Fitting a nanobody to a DUF2642 protein

A surface that mixes oily and charged groups poses a chemical problem: a binder has to cover the nonpolar parts without stripping water from charges that it cannot pair. The site considered here, on a DUF2642 domain-containing protein from Paenibacillaceae, is such a surface. Its helices place leucines and a methionine beside a lysine, and a nearby loop carries tryptophan, asparagine, proline and more lysine.

The target sequence is: MKTSAEIDLLQLKMAVTLQHEVVVKLFTGDMMTGIPKWNKNPKGVQIRTVEGAVWVLLEEIEHVTRIIPFKS

The starting nanobody is: EVQLVESGGGLVQPGRSLTLSCAASGFTFSTADMGWYRQAPGKQRELVAAIIERYIYYADSVKGRFTISRDNAKNSIYLQMNSLRPEDTALYYCAATAFEGLSGDEYWGQGTQVTVSS

Structure prediction before any mutation:
């Protein structure tokens, strides 16, 4: 069975490829919603929110929820 | 270093089949996510099919007609395209996301042309 960390990474992989939004909660308590893109420098993920792009390291992420479009 | 080489494109009549191949090198293939994209003239590139870990995705326009498959021993993915339609005409790209630790690096092939016309 996959661990919670493995499940969160899968949600990110799917969201990047399928261009779905995610809700990301950081261990700091911060939350953000946006479309994720892989980022090379610095390595991690960029969350493209309505307020701008936020770079996060995967280690900073407490939880990921993928928002699946209805009837797509 | 990293190479994705597509092959198998061509000109075919509607209703026929083609198999596209993509040979990969320069990254760890077995853990990479792989996909096929296409771009028709004047249109944005769109995802056709993808293998994300064990999850397989197909665009609605190709479900039931196209099958993506993966052969880790040959560092290759394939796209079996059946019942081809003129609207499938496009440049088909192989794409990979290679993971090094906790982030993905995205790579693209040069594309192989598929033309479906009477």
């Amino acid at each position: 069975m996959k661990t919670s960390a493995e499940i969160d990474l899968l949600q990110l992989k799917m969201a990047v490829t399928l261009q779905h939004e995610v809700v990301v909660k950081l261990f700091t308590g911060d939350m953000m919603t946006g479309i994720p893109k892989w980022n090379k420098n610095p390595k991690g993920v960029q969350i493209r929110t309505v307020e701008g792009a936020v770079w996060v390291l995967l280690e900073e992420i407490e939880h990921v929820t993928r928002i699946i479009p209805f009837k797509s | 270093e990293v190479q994705l080489v597509e092959s198998g494109g061509g000109l075919v009549q509607p209703g026929r089949s083609l198999t596209l191949s993509c040979a990969a090198s320069g990254f760890t293939f077995s853990t990479a996510d792989m996909g096929w994209y296409r771009q028709a003239p004047g249109k944005q590139r769109e995802l056709v099919a993808a293998i994300i870990e064990r999850y397989i995705y197909y665009a609605d326009s190709v479900k039931g007609r196209f099958t993506i498959s993966r052969d880790n021993a040959k560092n290759s993915i394939y796209l079996q395209m059946n019942s081809l339609r003129p609207e499938d005409t496009a440049l088909y790209y192989c794409a990979a996301t290679a993971f090094e630790g906790l982030s993905g690096d995205e790579y693209w092939g040069q594309g192989t042309q598929v033309t479906v016309s009477s």

All structures and binding effects described here are computed predictions, and none has been measured. Numbering runs sequentially along each chain and follows no antibody scheme.

At the start, the binder's Asp33 in CDR1 forms a salt bridge with target Lys13, and Glu53 in CDR2 pairs with target Lys2 and Lys13. The binder's Leu47, Ice-free framework position aside, joins Ile52, Tyr55 and Tyr57 along the target helix spanning Lys13 to Leu18, while CDR3 reaches the target loop from Trp38 to Gly44. Each trial mutates the parent sequence, meaning the best design so far, and mutations are carried forward only when they improve on it.

Trial 1 makes E100W+S103K in CDR3, and the binder is predicted to underperform the parent sequence. The binder's Glu100 pairs with target Lys43, and its Ser103 hydrogen bonds to the backbone of target Asn39 and Gly44. The variant cannot be placed reliably, but removing an acid and adding a lysine near a target lysine plausibly turns attraction into repulsion.

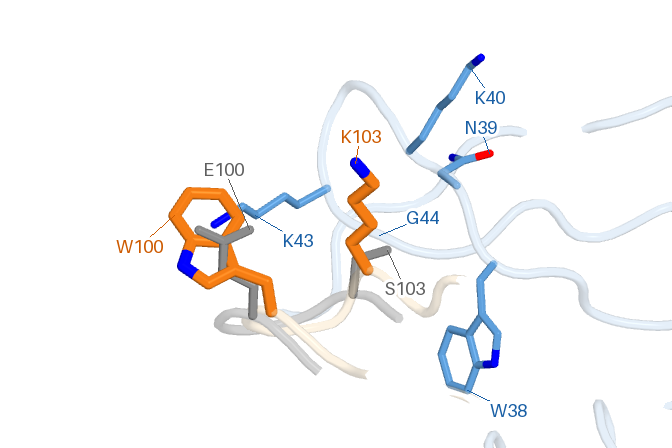
S103K and E100W near target Trp38, Asn39 and Lys43, with old side chains in gray, new ones in orange and target residues in blue. In every panel, a dashed line is a polar contact in that particular model; some don't hold up in repeat predictions, and the text doesn't count them.

In trial 2, the D33E+Y57L variant is computed to be a far worse binder than the parent sequence. One mutation lengthens the acid paired with target Lys13, and the other removes the ring resting on target Leu18. No dependable model of the complex emerges, so neither can be singled out.

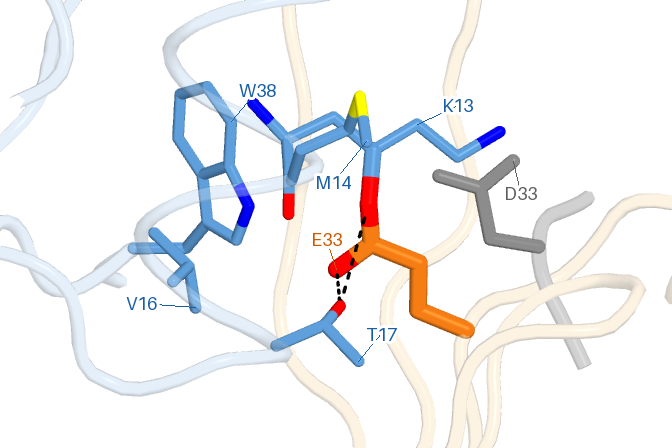
D33E beside target Lys13, Thr17 and Trp38.

Trial 3 introduces S103Y+G104R in CDR3, and the predicted interaction with the target is greatly strengthened. The binder's Tyr103 gives up the serine's hydrogen bonds and lies against target Pro42 and Lys43. Where glycine only grazes target Trp38, the binder's Arg104 rests on Trp38 and Pro42, hydrogen bonds to the backbone of Asn39 and pairs its own backbone with that of Pro42. Arginine may suit this loop because its long stem covers rings while its tip donates hydrogen bonds to carbonyls, although the two mutations share the credit. Binder Glu100 loses its salt bridge along the way. Both mutations join the parent sequence.

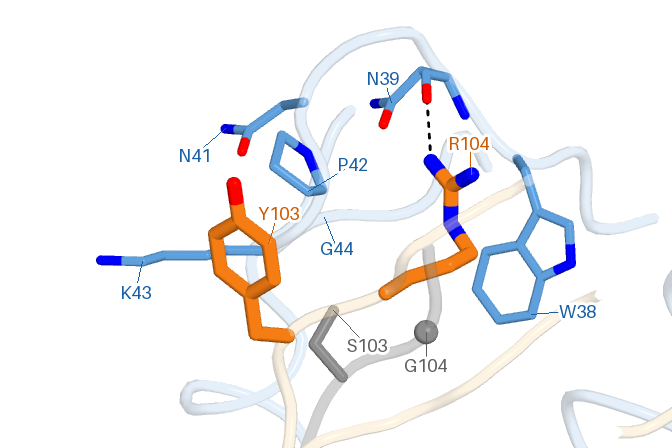
S103Y and G104R along target Trp38, Asn39, Pro42 and Lys43, with the old binder laid onto the new pose.

With D33I+Y57H+G101N in place in trial 4, the modelled binder falls short of the parent sequence. Its Ile33 touches target Lys13 and Trp38 but offers no charge, His57 trades target Met14 and Leu18 for Gln19, and Asn101 in CDR3 finds no lasting partner. Binder Glu53 also loses its bridge to target Lys13, and leaving that lysine unpaired may outweigh the new contacts.

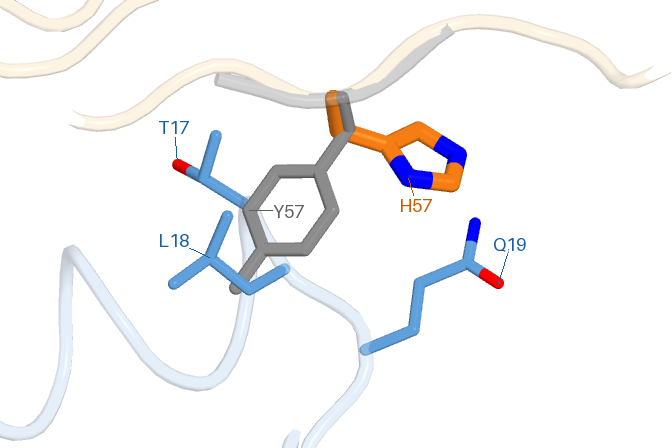
Y57H near target Thr17, Leu18 and Gln19, with the old binder laid onto the new pose.

The D33I+R104F variant of trial 5 is expected to be a far worse binder than the parent sequence. Binder Ile33 again touches target Lys13 without pairing its charge. Binder Phe104 still lies along the target loop, but its side chain cannot donate hydrogen bonds. This suggests that nonpolar contact does not make up for the polar interactions removed.

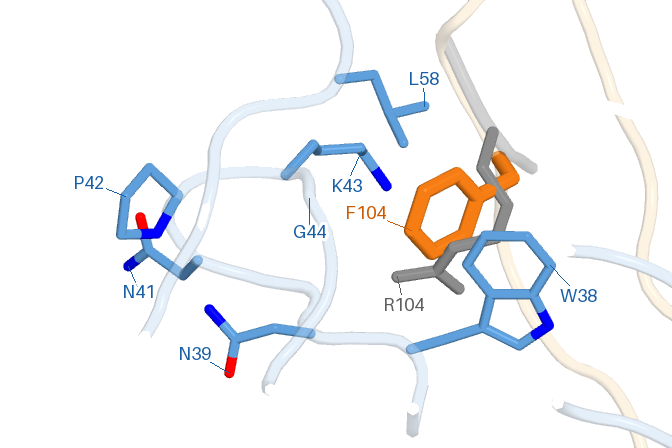
R104F among target Trp38, Asn39, Lys43 and Gly44.

In trial 6, Y57M+F99W strengthens the predicted interaction. In CDR3, the binder's Trp99 keeps the phenylalanine's contacts with target Leu9, Lys13 and Trp38 and extends to Leu58. In CDR2, the flexible Met57 keeps target Met14 and Leu18 and adds Thr17. Fuller coverage of nonpolar surface is a likely reason, and binder Arg104 also gains hydrogen bonds to the backbone of target Pro42 and Gly44. Both mutations are carried forward.

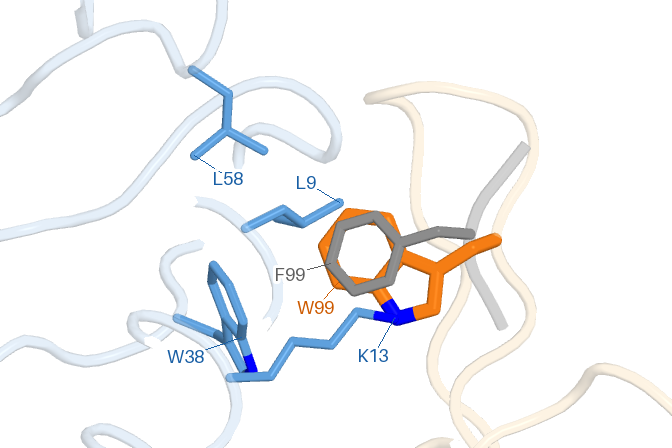
F99W among target Leu9, Lys13, Trp38 and Leu58.

Trial 7 makes R54D+T97I+A98S, and the binder is predicted to outbind the parent sequence. None of the original residues, one in CDR2 and the others at the base of CDR3, holds a lasting contact with the target. Afterwards, binder Ile97 merely brushes target Trp38. The contacts do not explain the gain, though loop shape or a more negative charge near a lysine-rich site might contribute. All three mutations are kept.

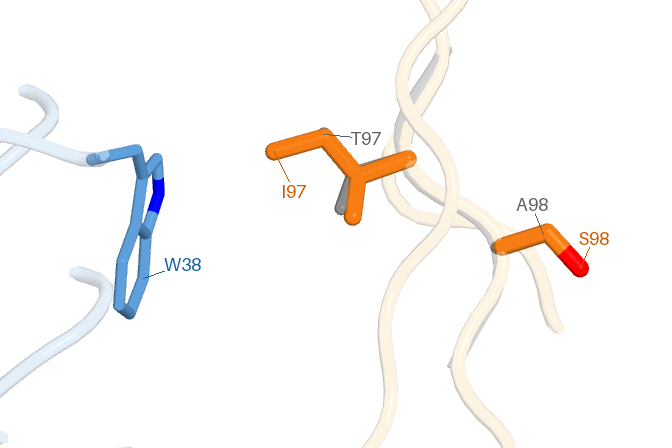
T97I and A98S near target Trp38.

In trial 8, the T31I+E53D variant is modelled as a worse binder than the parent sequence. Binder position 31 in CDR1 stays out of steady contact, and Asp53 retains the bridges to target Lys2 and Lys13, so the local contacts offer no explanation. Farther away, binder Arg104 loses hydrogen bonds to target Asn39 and Pro42, perhaps because the shorter acid shifts how the binder sits.

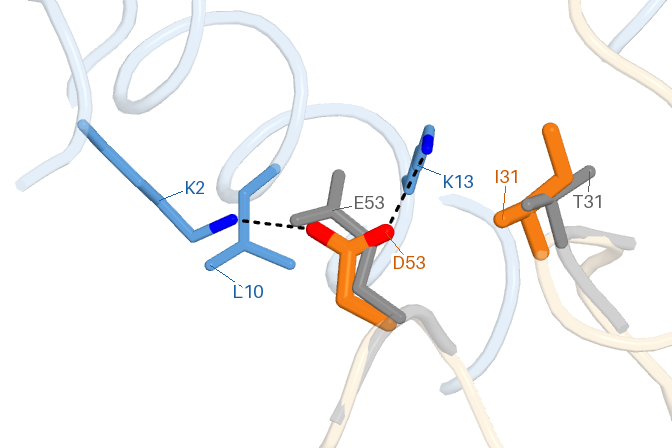
E53D and T31I with target Lys2, Leu10 and Lys13.

With W99D+L102K in trial 9, the computed interaction is greatly weakened. Binder Asp99 keeps none of the tryptophan's contacts, and Lys102 leaves the leucine's place on target Leu58 and Glu59 to skim Pro42. The neighboring binder Tyr103 also comes off the target loop. Charged groups seem poor substitutes on this largely nonpolar patch.

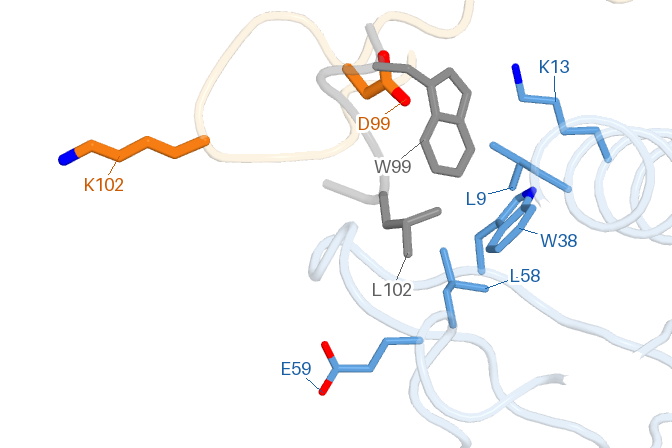
W99D and L102K near target Leu9, Trp38, Leu58 and Glu59.

Trial 10 puts R104W+E106W into CDR3, and the binder is predicted to fall far below the parent sequence. Binder Arg104 hydrogen bonds along the backbone of target Asn39, Asn41, Pro42 and Gly44, whereas Glu106 hardly reaches target Trp38. The variant's position is uncertain, but a rigid indole is unlikely to reproduce the arginine's network.

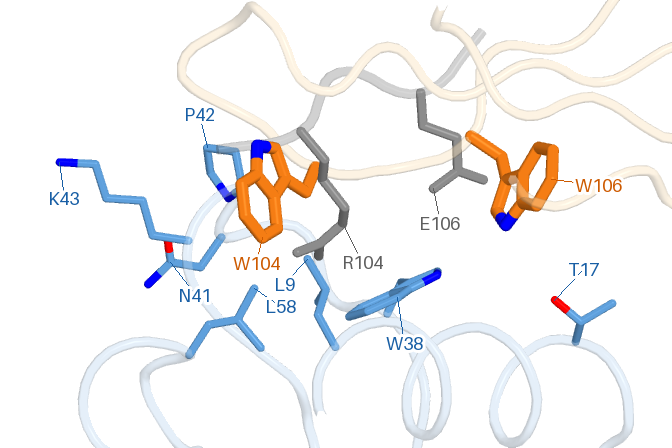
R104W and E106W near target Trp38, Asn41 and Pro42, with the variant laid onto the earlier design's pose.

The E53W+W99D+R104D variant of trial 11 is expected to bind far less well than the parent sequence. It removes an acid serving target Lys2 and Lys13, the ring covering target Leu9 and Trp38, and the donor to the target loop's backbone. No convincing binding mode remains, and these losses cannot be separated.

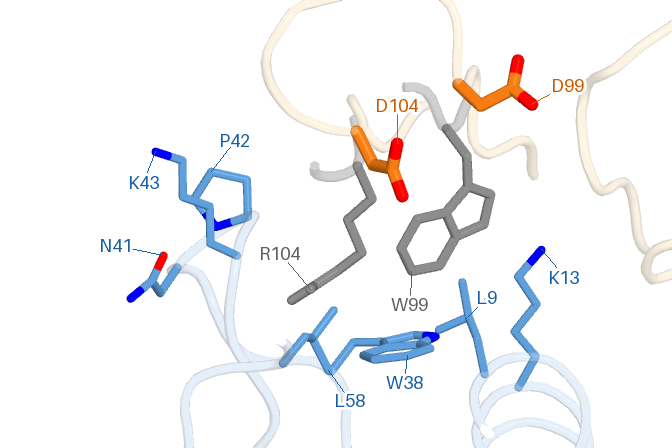
R104D and W99D near target Leu9, Trp38 and Pro42, with the variant laid onto the earlier design's pose.

In trial 12, D33E+E53Y sharply weakens the predicted interaction. Binder Tyr53 keeps its contact with target Leu10 but cannot bridge to Lys2 or Lys13. Binder Glu33, although still acidic, only leans on target Lys13 and hydrogen bonds to Trp38 instead. The loss of these salt bridges is the likely cost, and it shows that keeping a charge need not preserve its pairing.

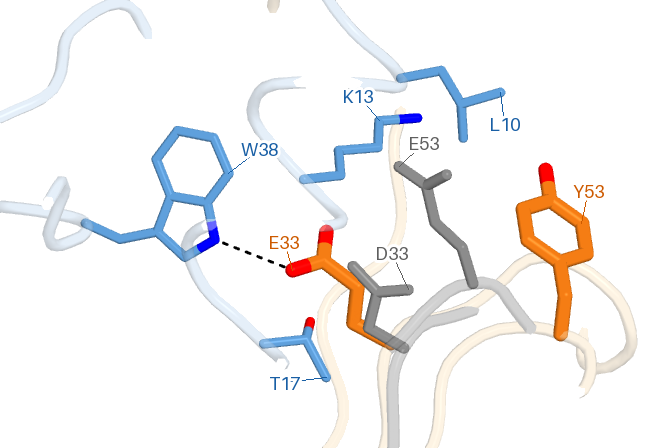
E53Y and D33E near target Leu10, Lys13 and Trp38, with the old binder laid onto the new pose.

With D33Y+G101K+Y103W in trial 13, the modelled binder trails the parent sequence by a wide margin. The mutations remove an acid from target Lys13, put a lysine where glycine skirts target Leu9, and enlarge the ring on target Pro42 and Lys43. Charge or crowding could be responsible, but there is no trustworthy structure to decide.

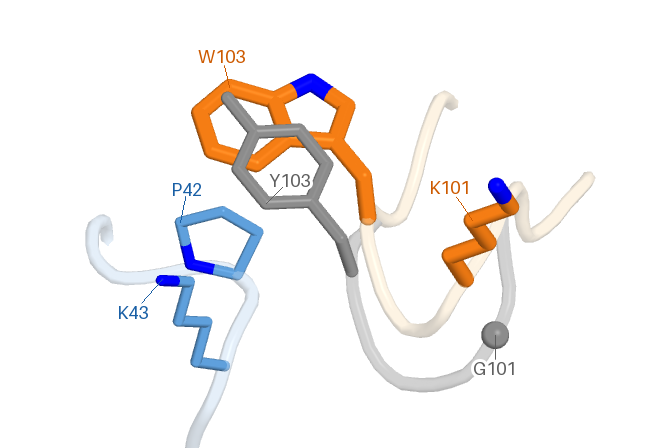
Y103W and G101K with target Pro42 and Lys43.

In trial 14, the E53Y+Y103D variant is predicted to be a worse binder than the parent sequence. Binder Tyr53 rests against target Lys2 with no salt bridge. Binder Asp103 loses the ring's contact with target Pro42 and touches Lys43 without forming an ion pair. An acid placed near a lysine apparently does not repay what is lost.

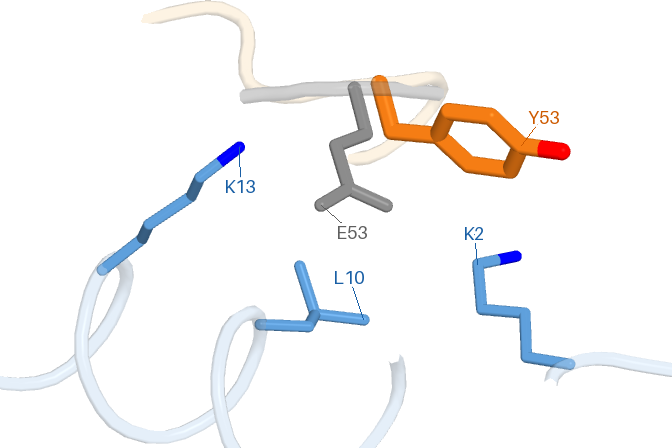
E53Y beside target Lys2, Leu10 and Lys13.

Trial 15 makes I52D+L102Q, and the computed interaction is much weaker. In the parent sequence, Ile52 lies against target Lys13, and Leu102 against target Leu58 and Glu59. The variant has no well-defined placement, but burying polar groups where these hydrocarbons sit would probably be costly.

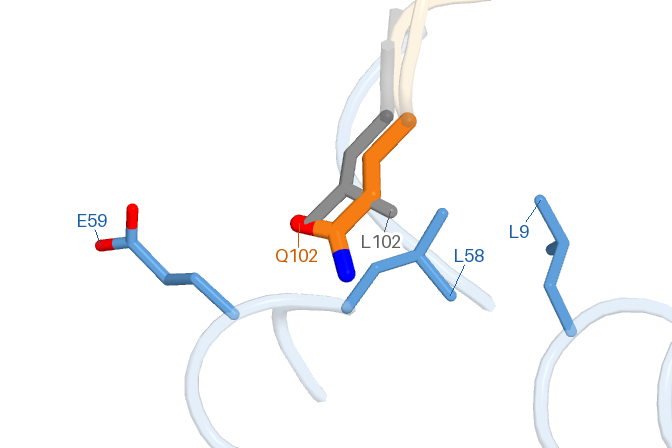
L102Q near target Leu9, Leu58 and Glu59.

With I52L+W99T in trial 16, the binder is expected to underperform the parent sequence severely. Leucine reshapes the side chain beside target Lys13, and threonine is probably too small to span target Leu9, Trp38 and Leu58 as tryptophan does. Losing the ring is the more obvious suspect, though the complex is too uncertain to confirm it.

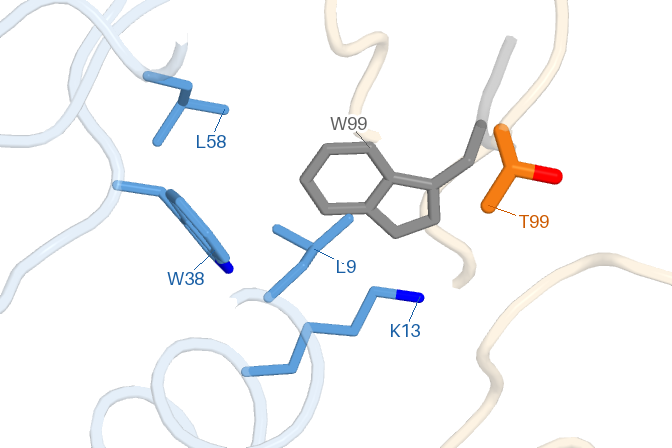
W99T among target Leu9, Lys13, Trp38 and Leu58, with the variant laid onto the earlier design's pose.

The E53Y+M57W+L102V variant of trial 17 is computed to be a far worse binder than the parent sequence. It drops the acid paired with target Lys2 and Lys13, adds bulk against target Met14, Thr17 and Leu18, and shortens the side chain reaching target Leu58. Any of these could matter, and the new contacts cannot be reliably assigned.

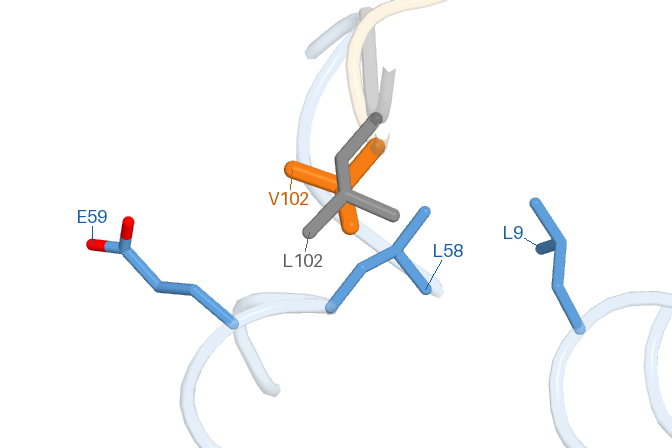
L102V near target Leu9, Leu58 and Glu59.

The best design overall comes from trial 7 and carries R54D+Y57M+T97I+A98S+F99W+S103Y+G104R. It is predicted to bind far better than the starting nanobody, and its interface is modelled with confidence.

Its sequence is: EVQLVESGGGLVQPGRSLTLSCAASGFTFSTADMGWYRQAPGKQRELVAAIIEDYIMYADSVKGRFTISRDNAKNSIYLQMNSLRPEDTALYYCAAISWEGLYRDEYWGQGTQVTVSS

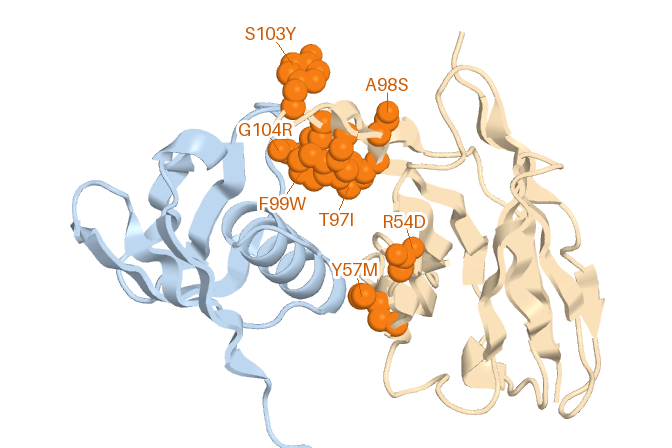
The whole final complex, with the target in pale blue, the binder in pale orange and side chains that differ from the start as orange spheres.

For this target, the predictions favor a binder that pairs the lysines and covers the nonpolar surface around them. Binder Asp33 and Glu53 supply acids for target Lys13, with Glu53 also serving Lys2. A large aromatic at binder position 99 spans target Leu9, Lys13, Trp38 and Leu58, supported by the binder's hydrophobic Ile52, Met57 and Leu102. Against the target loop, the favored combination is a tyrosine at binder position 103 and an arginine at 104 that both packs and donates hydrogen bonds to the backbone. The binder's Asp54, Ile97 and Ser98 are favored as a group, for reasons the contacts do not reveal.

The predictions disfavor variants that remove or resize the acids at binder positions 33 and 53, put polar or charged side chains at 52, 99 or 102, or exchange Arg104 for an aromatic or an acid. Because every trial combines mutations, each preference for a single position remains an inference.